An exposed helix offers a binder a long, convex surface to cover. On the heat shock factor-binding protein 1-like from Punica granatum, the site was helical and rich in methionine and leucine, interspersed with charged and amide side chains. A partner therefore faced greasy and polar groups side by side.

Target sequence, possibly one domain of the protein: MPPRRRDRVEDVHDRENLRYLEQRLDQLDQRMEQMMDCMMEQFTQQMAALLKNQNRRNPNPNSDPD

Starting 91-residue minibinder: MKLSKKQLKKLYKRFVKKSQKMAKRLAKIAAKELTLEEVEEVADKAVKKFIDLAEKNKDDELKDIYPYLLKAAKDFKDNLIKNVAKAKKAS

Predicted starting complex, target first:
Amino acid sequence: MPPRRRDRVEDVHDRENLRYLEQRLDQLDQRMEQMMDCMMEQFTQQMAALLKNQNRRNPNPNSDPD
Amino acid sequence: MKLSKKQLKKLYKRFVKKSQKMAKRLAKIAAKELTLEEVEEVADKAVKKFIDLAEKNKDDELKDIYPYLLKAAKDFKDNLIKNVAKAKKAS
């Protein structure tokens, strides 16, 4: 009586591990892109704050007539 | 299960390419409004906030790539400054 196929169970586990790693890479890529978008927003906010501090005119002329 | 060094490096390279495109877009805007010194100041503040957000949201996924995130943020700043200089010469 031949032994049961333990190698096939190991192959299933290896395939599941590879799929897990691929999913993790996709999730990390998406999170990094979201964090980059946040950095872009922070840059814009910090630029606006710097321009205001240096008495540079805001390009929105209707909001502050004096 | 941990991601290999090669997988992390590959992810980092993809992130760097996306960061370069963003730096080019931001540079066109920043070149009109800021000097190079002001761009460095604003970029330092934005990078610091990015790093703070990464630390605040860290979990097992971010832990493995955190050194690459720090390097990518520095590379973003360097690329932004370079592209602002290019945009000012082209104007």
């Amino acid at each position: 009586m031949p032994p049961r196929r333990r190698d096939r169970v190991e192959d299933v586990h290896d395939r599941e591990n590879l799929r897990y790693l691929e999913q993790r890479l996709d999730q990390l890529d998406q999170r990094m892109e979201q964090m980059m978008d946040c950095m872009m927003e922070q840059f814009t906010q910090q630029m606006a704050a710097l321009l205001k501090n240096q008495n540079r005119r805001n390009p929105n002329p209707n909001s502050d007539p004096d | 299960m941990k991601l290999s060094k090669k997988q992390l490096k590959k992810l980092y390279k993809r992130f760097v390419k996306k960061s370069q495109k963003m730096a080019k877009r931001l540079a066109k805007i920043a070149a009109k409004e800021l000097t190079l010194e002001e761009v460095e100041e604003v970029a330092d503040k934005a990078v610091k906030k990015f790093i703070d957000l990464a630390e605040k949201n860290k979990d097992d996924e971010l832990k493995d790539i955190y050194p690459y995130l720090l390097k990518a943020a520095k590379d973003f700043k360097d690329n932004l400054i370079k592209n602002v200089a290019k945009a000012k010469k082209a104007s």

All structures here, like every gain, loss and neutral effect, were computed estimates rather than measurements. The binder laid three helices against the target. A script chose the substitutions, and each mutant was built from and compared with the best design so far, the incumbent.

## Mutant 1

Met1Gln + Met22Tyr + Lys49Leu rendered the binder no more or less sticky in the prediction, and the starting design stayed. Gln1 exchanged packing on target Asn17, Tyr20 and Leu21 for a backbone hydrogen bond to Arg24. Tyr22 still covered target Met36 and Met40, and Leu49 still met target Gln42, suggesting some latitude at both positions.

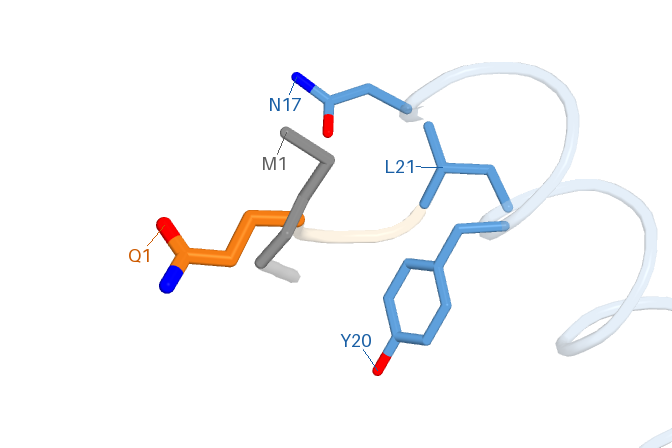
Met1Gln, with the old side chain gray, the new one orange, and target Asn17, Tyr20 and Leu21 blue. Each close-up shows one of several predicted models, with close polar atoms joined by dashes; only those that persist from model to model count as bonds in the text.

## Mutant 2

With Ser19Asp + Leu80Val engineered in, the target was predicted to find the binder a tighter partner, and this became the incumbent. The smaller Val80 kept leucine's contact with target Phe43, which binder Phe76 now also reached. Asp19 only grazed target Met36 and Met39. Repacking around Phe43 may have helped, but neither substitution was tested alone.

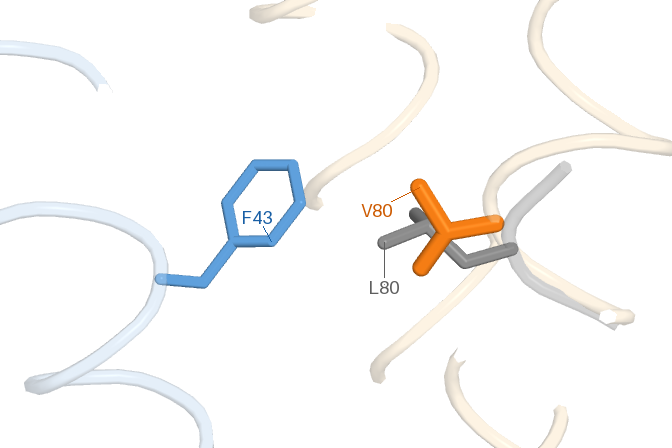
Leu80Val beside target Phe43.

## Mutant 3

The bottom line on Val42Ile + Lys48Ser + Asn57Glu was poorer predicted binding, so it was dropped. Ile42 met the same target residues as valine, position 48 stayed off the interface, and Glu57 gained a salt bridge to target Arg31. Losses elsewhere, including binder Met22 against target Met36, may have outweighed that bridge.

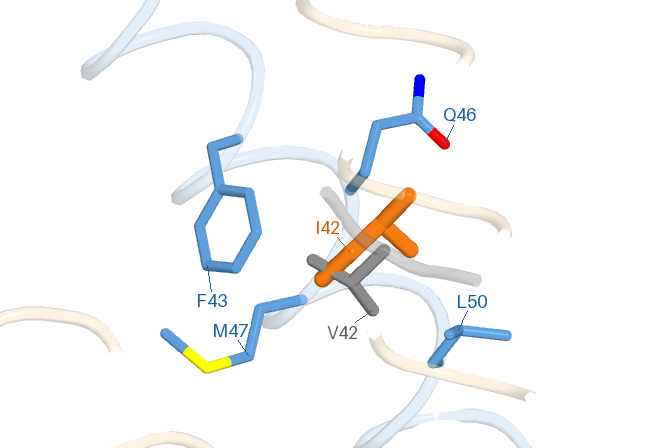
Val42Ile among target Phe43, Gln46, Met47 and Leu50.

## Mutant 4

Met1Pro + Glu61Asp + Leu62Met made the modelled binder stickier, and all three were carried forward. Leu62 had lacked a steady contact, whereas Met62 lay against target Leu28, Arg31 and Met35. Methionine's flexible reach plausibly helped, though it was not isolated. Pro1 kept target Leu21 and added a backbone hydrogen bond to Arg24. Asp61 retained a salt bridge to target Arg24 but lost the one to Arg31.

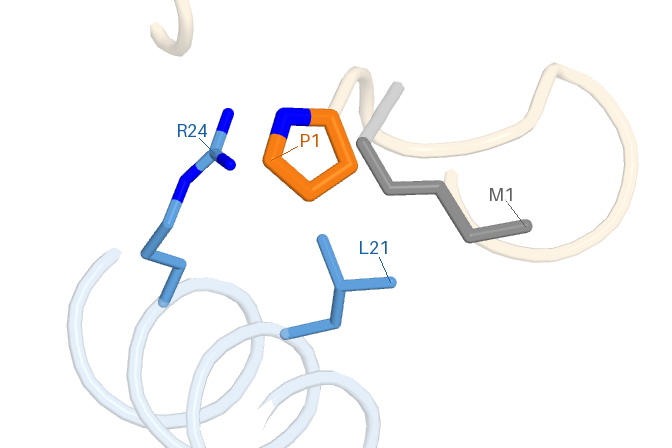
Met1Pro near target Leu21 and Arg24, with the old binder laid onto the new pose.

## Mutant 5

Given Arg14Lys + Ile29Leu + Asp59Glu, the target was expected to find its partner unchanged, and the incumbent stood. Lys14 preserved the salt bridge to target Asp29, suggesting that either cation served. Leu29 drew back from target Met47, and Glu59 lost the bridge to target Arg31, which binder Asn57 engaged instead.

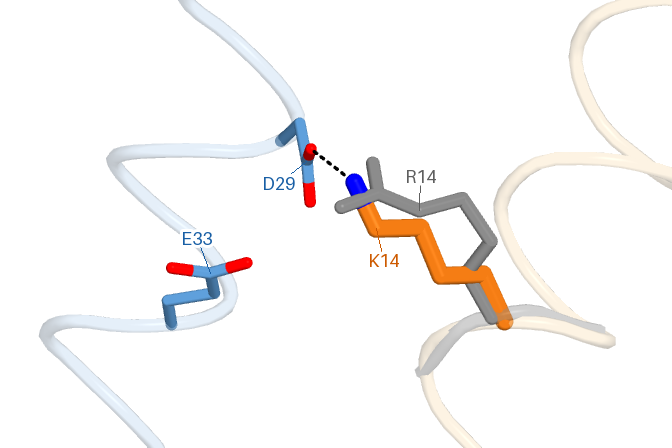
Arg14Lys near target Asp29 and Glu33, with the old binder laid onto the new pose.

## Mutant 6

The verdict on Leu26Gln + Leu34Ile was far poorer predicted binding, and both were discarded. Leu26 had covered target Met40 and Phe43, while glutamine left Met40 and lay against Phe43, Thr44 and Met47. Ile34 kept target Met47 and Leu50 and added Leu51. Stripping water from an amide in a greasy patch seemed the likelier cost.

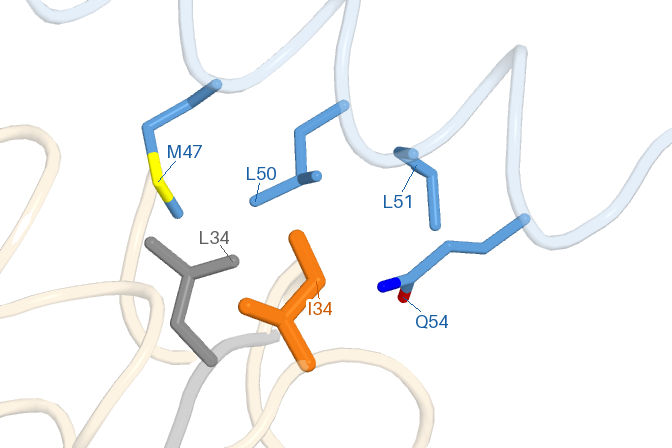
Leu34Ile beside target Met47, Leu50, Leu51 and Gln54.

## Mutant 7

Lys18Arg + Leu53Lys + Asp59Ser left the binder less sticky by computation and was not kept. Arg18 added a salt bridge to target Asp37 but left Met36, Lys53 lost target Met35, and Ser59 lost target Arg31. Since that last bridge had also vanished in the neutral mutant 5, lost methionine packing was a more plausible cause.

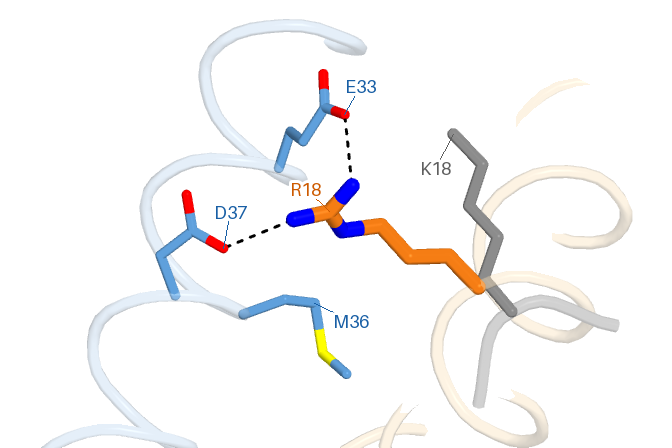
Lys18Arg beside target Glu33, Met36 and Asp37.

## Mutant 8

With Phe15Tyr + Leu34Tyr + Lys45Asn built in, the binder was predicted to be a looser partner, and the incumbent remained. Tyr15 added hydrogen bonds to target Asp29, and Tyr34 to the backbone of target Met47, while Asn45 lost the bond to target Gln46. The new bonds may not have repaid the cost of desolvating the hydroxyls.

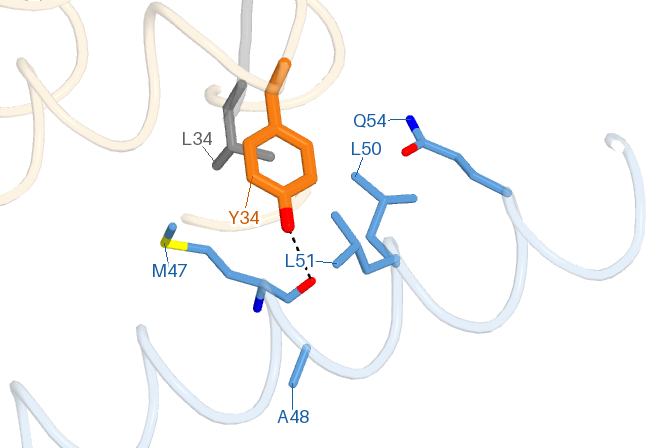
Leu34Tyr beside target Met47, Ala48, Leu50, Leu51 and Gln54.

## Mutant 9

The bottom line on Ile65Leu + Lys88Ile was that predicted binding was essentially unaffected, so neither was adopted. Leu65 covered target Leu28 and Met32 as its isomer had, and position 88 had no lasting target contact before or after.

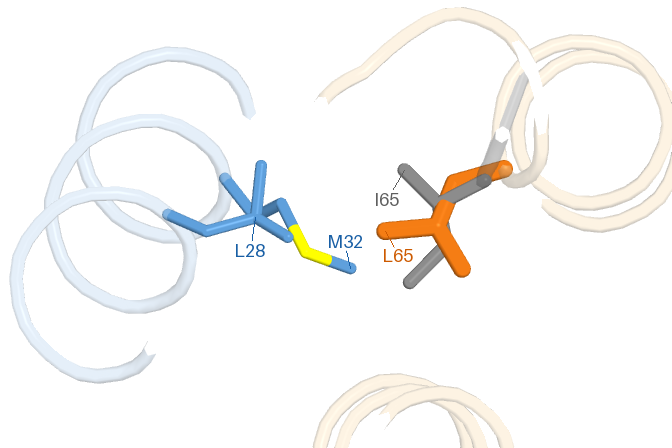
Ile65Leu against target Leu28 and Met32.

## Mutant 10

Lys2Met + Leu11Phe + Ala30Gln rendered the binder far less sticky in the prediction and was rejected. No reliable bound structure emerged, so contacts could not explain the loss. Leu11 had rested on target Leu28, Asp29 and Met32, and Ala30 on target Phe43. Larger side chains might have crowded either site.

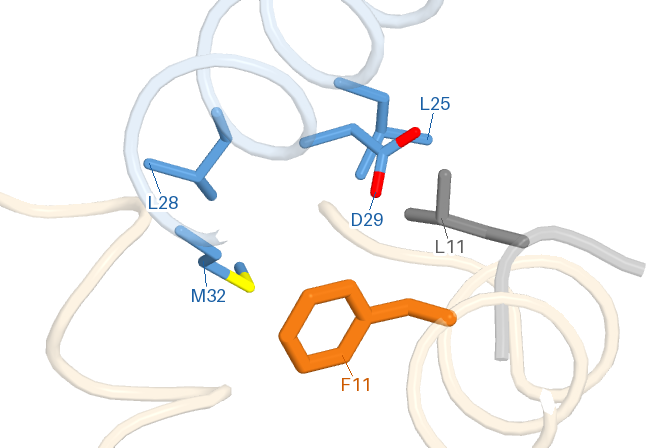
Leu11Phe with target Leu25, Leu28, Asp29 and Met32.

## Mutant 11

Carrying Val47Lys + Lys49Gln + Phe50Ile, the binder was computed to be about as tight a partner as before, and the incumbent stayed. Phe50 had spanned target Met35, Met36 and Met39, whereas Ile50 met Cys38 and Met39. Gln49 kept target Gln42, and Lys47 made no steady contact. An aromatic ring thus appeared dispensable at binder position 50.

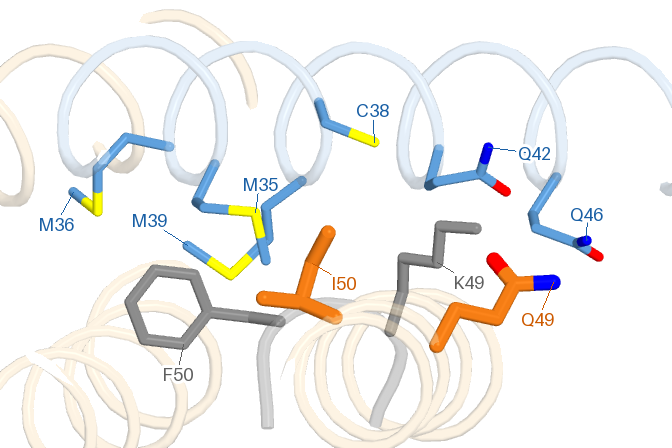
Phe50Ile and Lys49Gln with target Met35, Met36, Cys38, Met39, Gln42 and Gln46.

## Mutant 12

The upshot of Val42Ile + Ala46Glu + Phe50Glu was far poorer predicted binding, and it was discarded. The complex could not be modelled with confidence. Binder Ala46 and Phe50 had both touched target Met39, amid hydrophobic neighbours, where carboxylates would probably have lost their water without finding a countercharge.

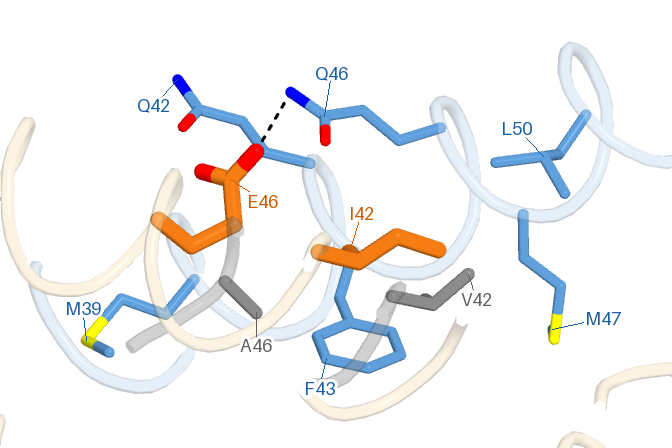
Val42Ile and Ala46Glu with target Met39, Gln42, Phe43, Gln46, Met47 and Leu50.

## Mutant 13

Phe15Leu + Asp19Asn + Ala46Thr left the modelled binder about as sticky as the incumbent, which was retained. Leu15 kept the ring's contacts with target Met32 and Met36, and Asn19 settled onto Met36. Thr46 kept target Met39 and Phe43 and added Gln42, so a modest, uncharged enlargement apparently fitted there.

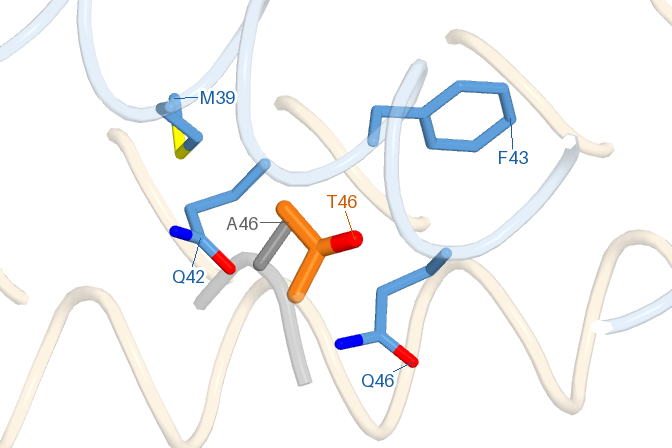
Ala46Thr beside target Met39, Gln42, Phe43 and Gln46.

## Mutant 14

With Leu26Gly + Ala46Ile + Val47Leu engineered in, the target was predicted to find a far looser partner, and the mutant was dropped. Its placement was too uncertain to assign contacts. Glycine removed the side chain that had covered target Met40 and Phe43 and may have weakened the binder's first helix, while Ile46 may have been too bulky.

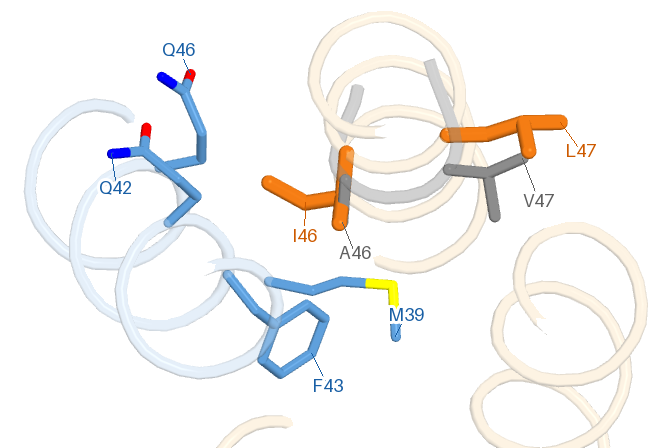
Ala46Ile and Val47Leu with target Met39, Gln42, Phe43 and Gln46.

## Mutant 15

The bottom line on Glu38Gln + Ala72Leu + Asn79Ile was improved predicted binding, making this the incumbent. Gln38 kept glutamate's packing on target Leu50 and gained a hydrogen bond to Gln54, a natural pairing of amides. Leu72 just brushed target Met32, and Ile79 had no steady target contact. These two might have firmed up the binder's own fold, so the credit could not be apportioned.

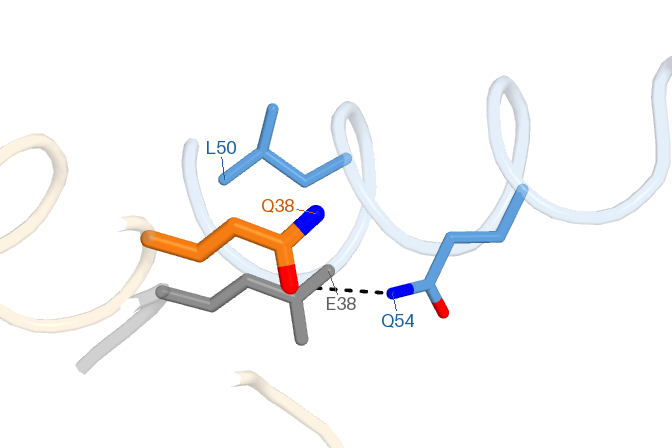
Glu38Gln beside target Leu50 and Gln54.

## Mutant 16

Lys49Arg + Leu53Asn + Ala54Gln made the binder far less sticky by computation and was set aside. Arg49 only skimmed target Gln42, and Asn53 gave up leucine's hold on target Met35 and Cys38. Gln54 did reach target Met35, but an amide was probably poor compensation for lost hydrocarbon.

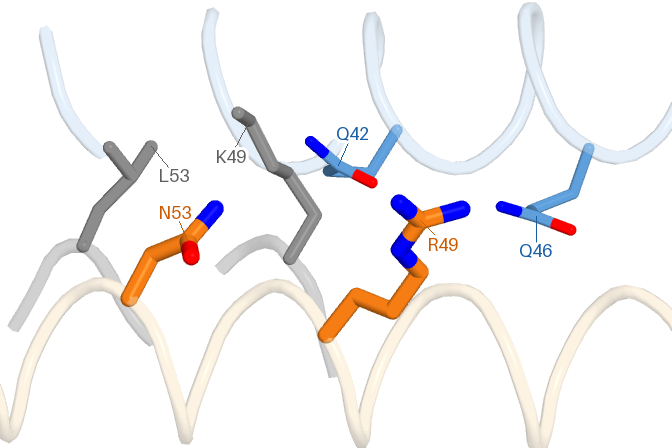
Lys49Arg and Leu53Asn near target Gln42 and Gln46, with the old binder laid onto the new pose.

## Mutant 17

Given Leu3Lys + Leu53Phe + Leu69Met, the target was expected to find a looser partner, so the incumbent stood. Phe53 kept target Met35 and Cys38, and Met69 extended from target Met32 to Met35 and Met36. Lys3, however, abandoned target Leu21 and Leu25, and uncovering these leucines may have decided the result.

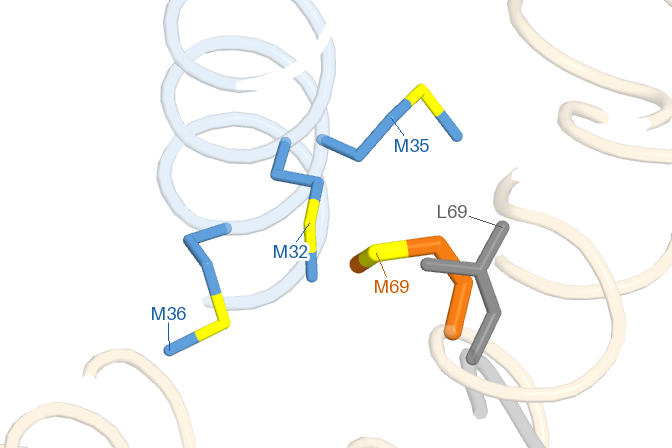
Leu69Met near target Met32, Met35 and Met36, with the old binder laid onto the new pose.

## Mutant 18

The verdict on Leu34Gly + Ala54Leu was poorer predicted binding, and neither was kept. From its loop, Leu34 had covered target Met47, Leu50 and Leu51, whereas glycine scarcely reached Met47. Firmer packing of Leu54 on target Met35 apparently did not make up the difference.

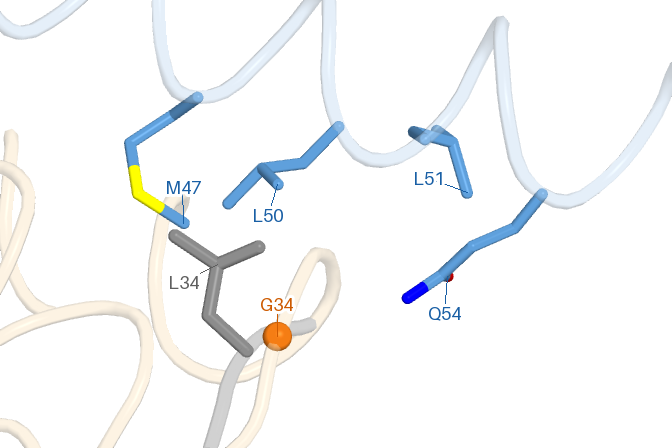
Leu34Gly beside target Met47, Leu50, Leu51 and Gln54.

## What the predictions favored

The best design was mutant 15, carrying Met1Pro + Ser19Asp + Glu38Gln + Glu61Asp + Leu62Met + Ala72Leu + Asn79Ile + Leu80Val. It was predicted to bind far better than the start, with a confidently modelled interface.

Final sequence: PKLSKKQLKKLYKRFVKKDQKMAKRLAKIAAKELTLEQVEEVADKAVKKFIDLAEKNKDDDMKDIYPYLLKLAKDFKDIVIKNVAKAKKAS

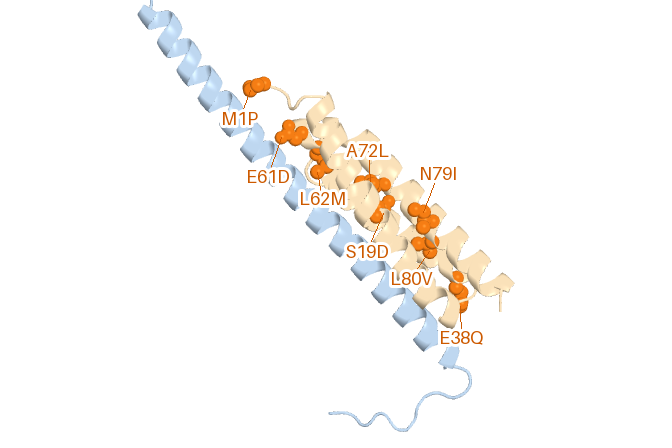
The final complex, with the target pale blue, the binder pale orange and the side chains that differ from the start as orange spheres.

Because substitutions came in groups, the preferences of single positions remained inferences. The predictions favored continuous hydrophobic cover along the target's leucines, methionines and Phe43, supplied chiefly by binder Leu3, Leu11, Phe15, Met22, Leu26, Leu34, Val42, Phe50, Leu53, Met62 and Ile65. Aliphatic replacements were tolerated at binder positions 15 and 50, while small residues at 30 and 46 appeared to suit target Phe43.

Along the margins, the favored design placed cations at 14 and 18 opposite target Asp29 and Glu33, an acid at 61 opposite target Arg24, and an amide at 38 opposite target Gln54. Extra polar bonds did not by themselves ensure a predicted gain. The changes to avoid, by these predictions, were charge or marked polarity at binder positions 3, 26, 50 and 53, glycine at 26 or 34, and substantial added bulk at 11, 30 or 46.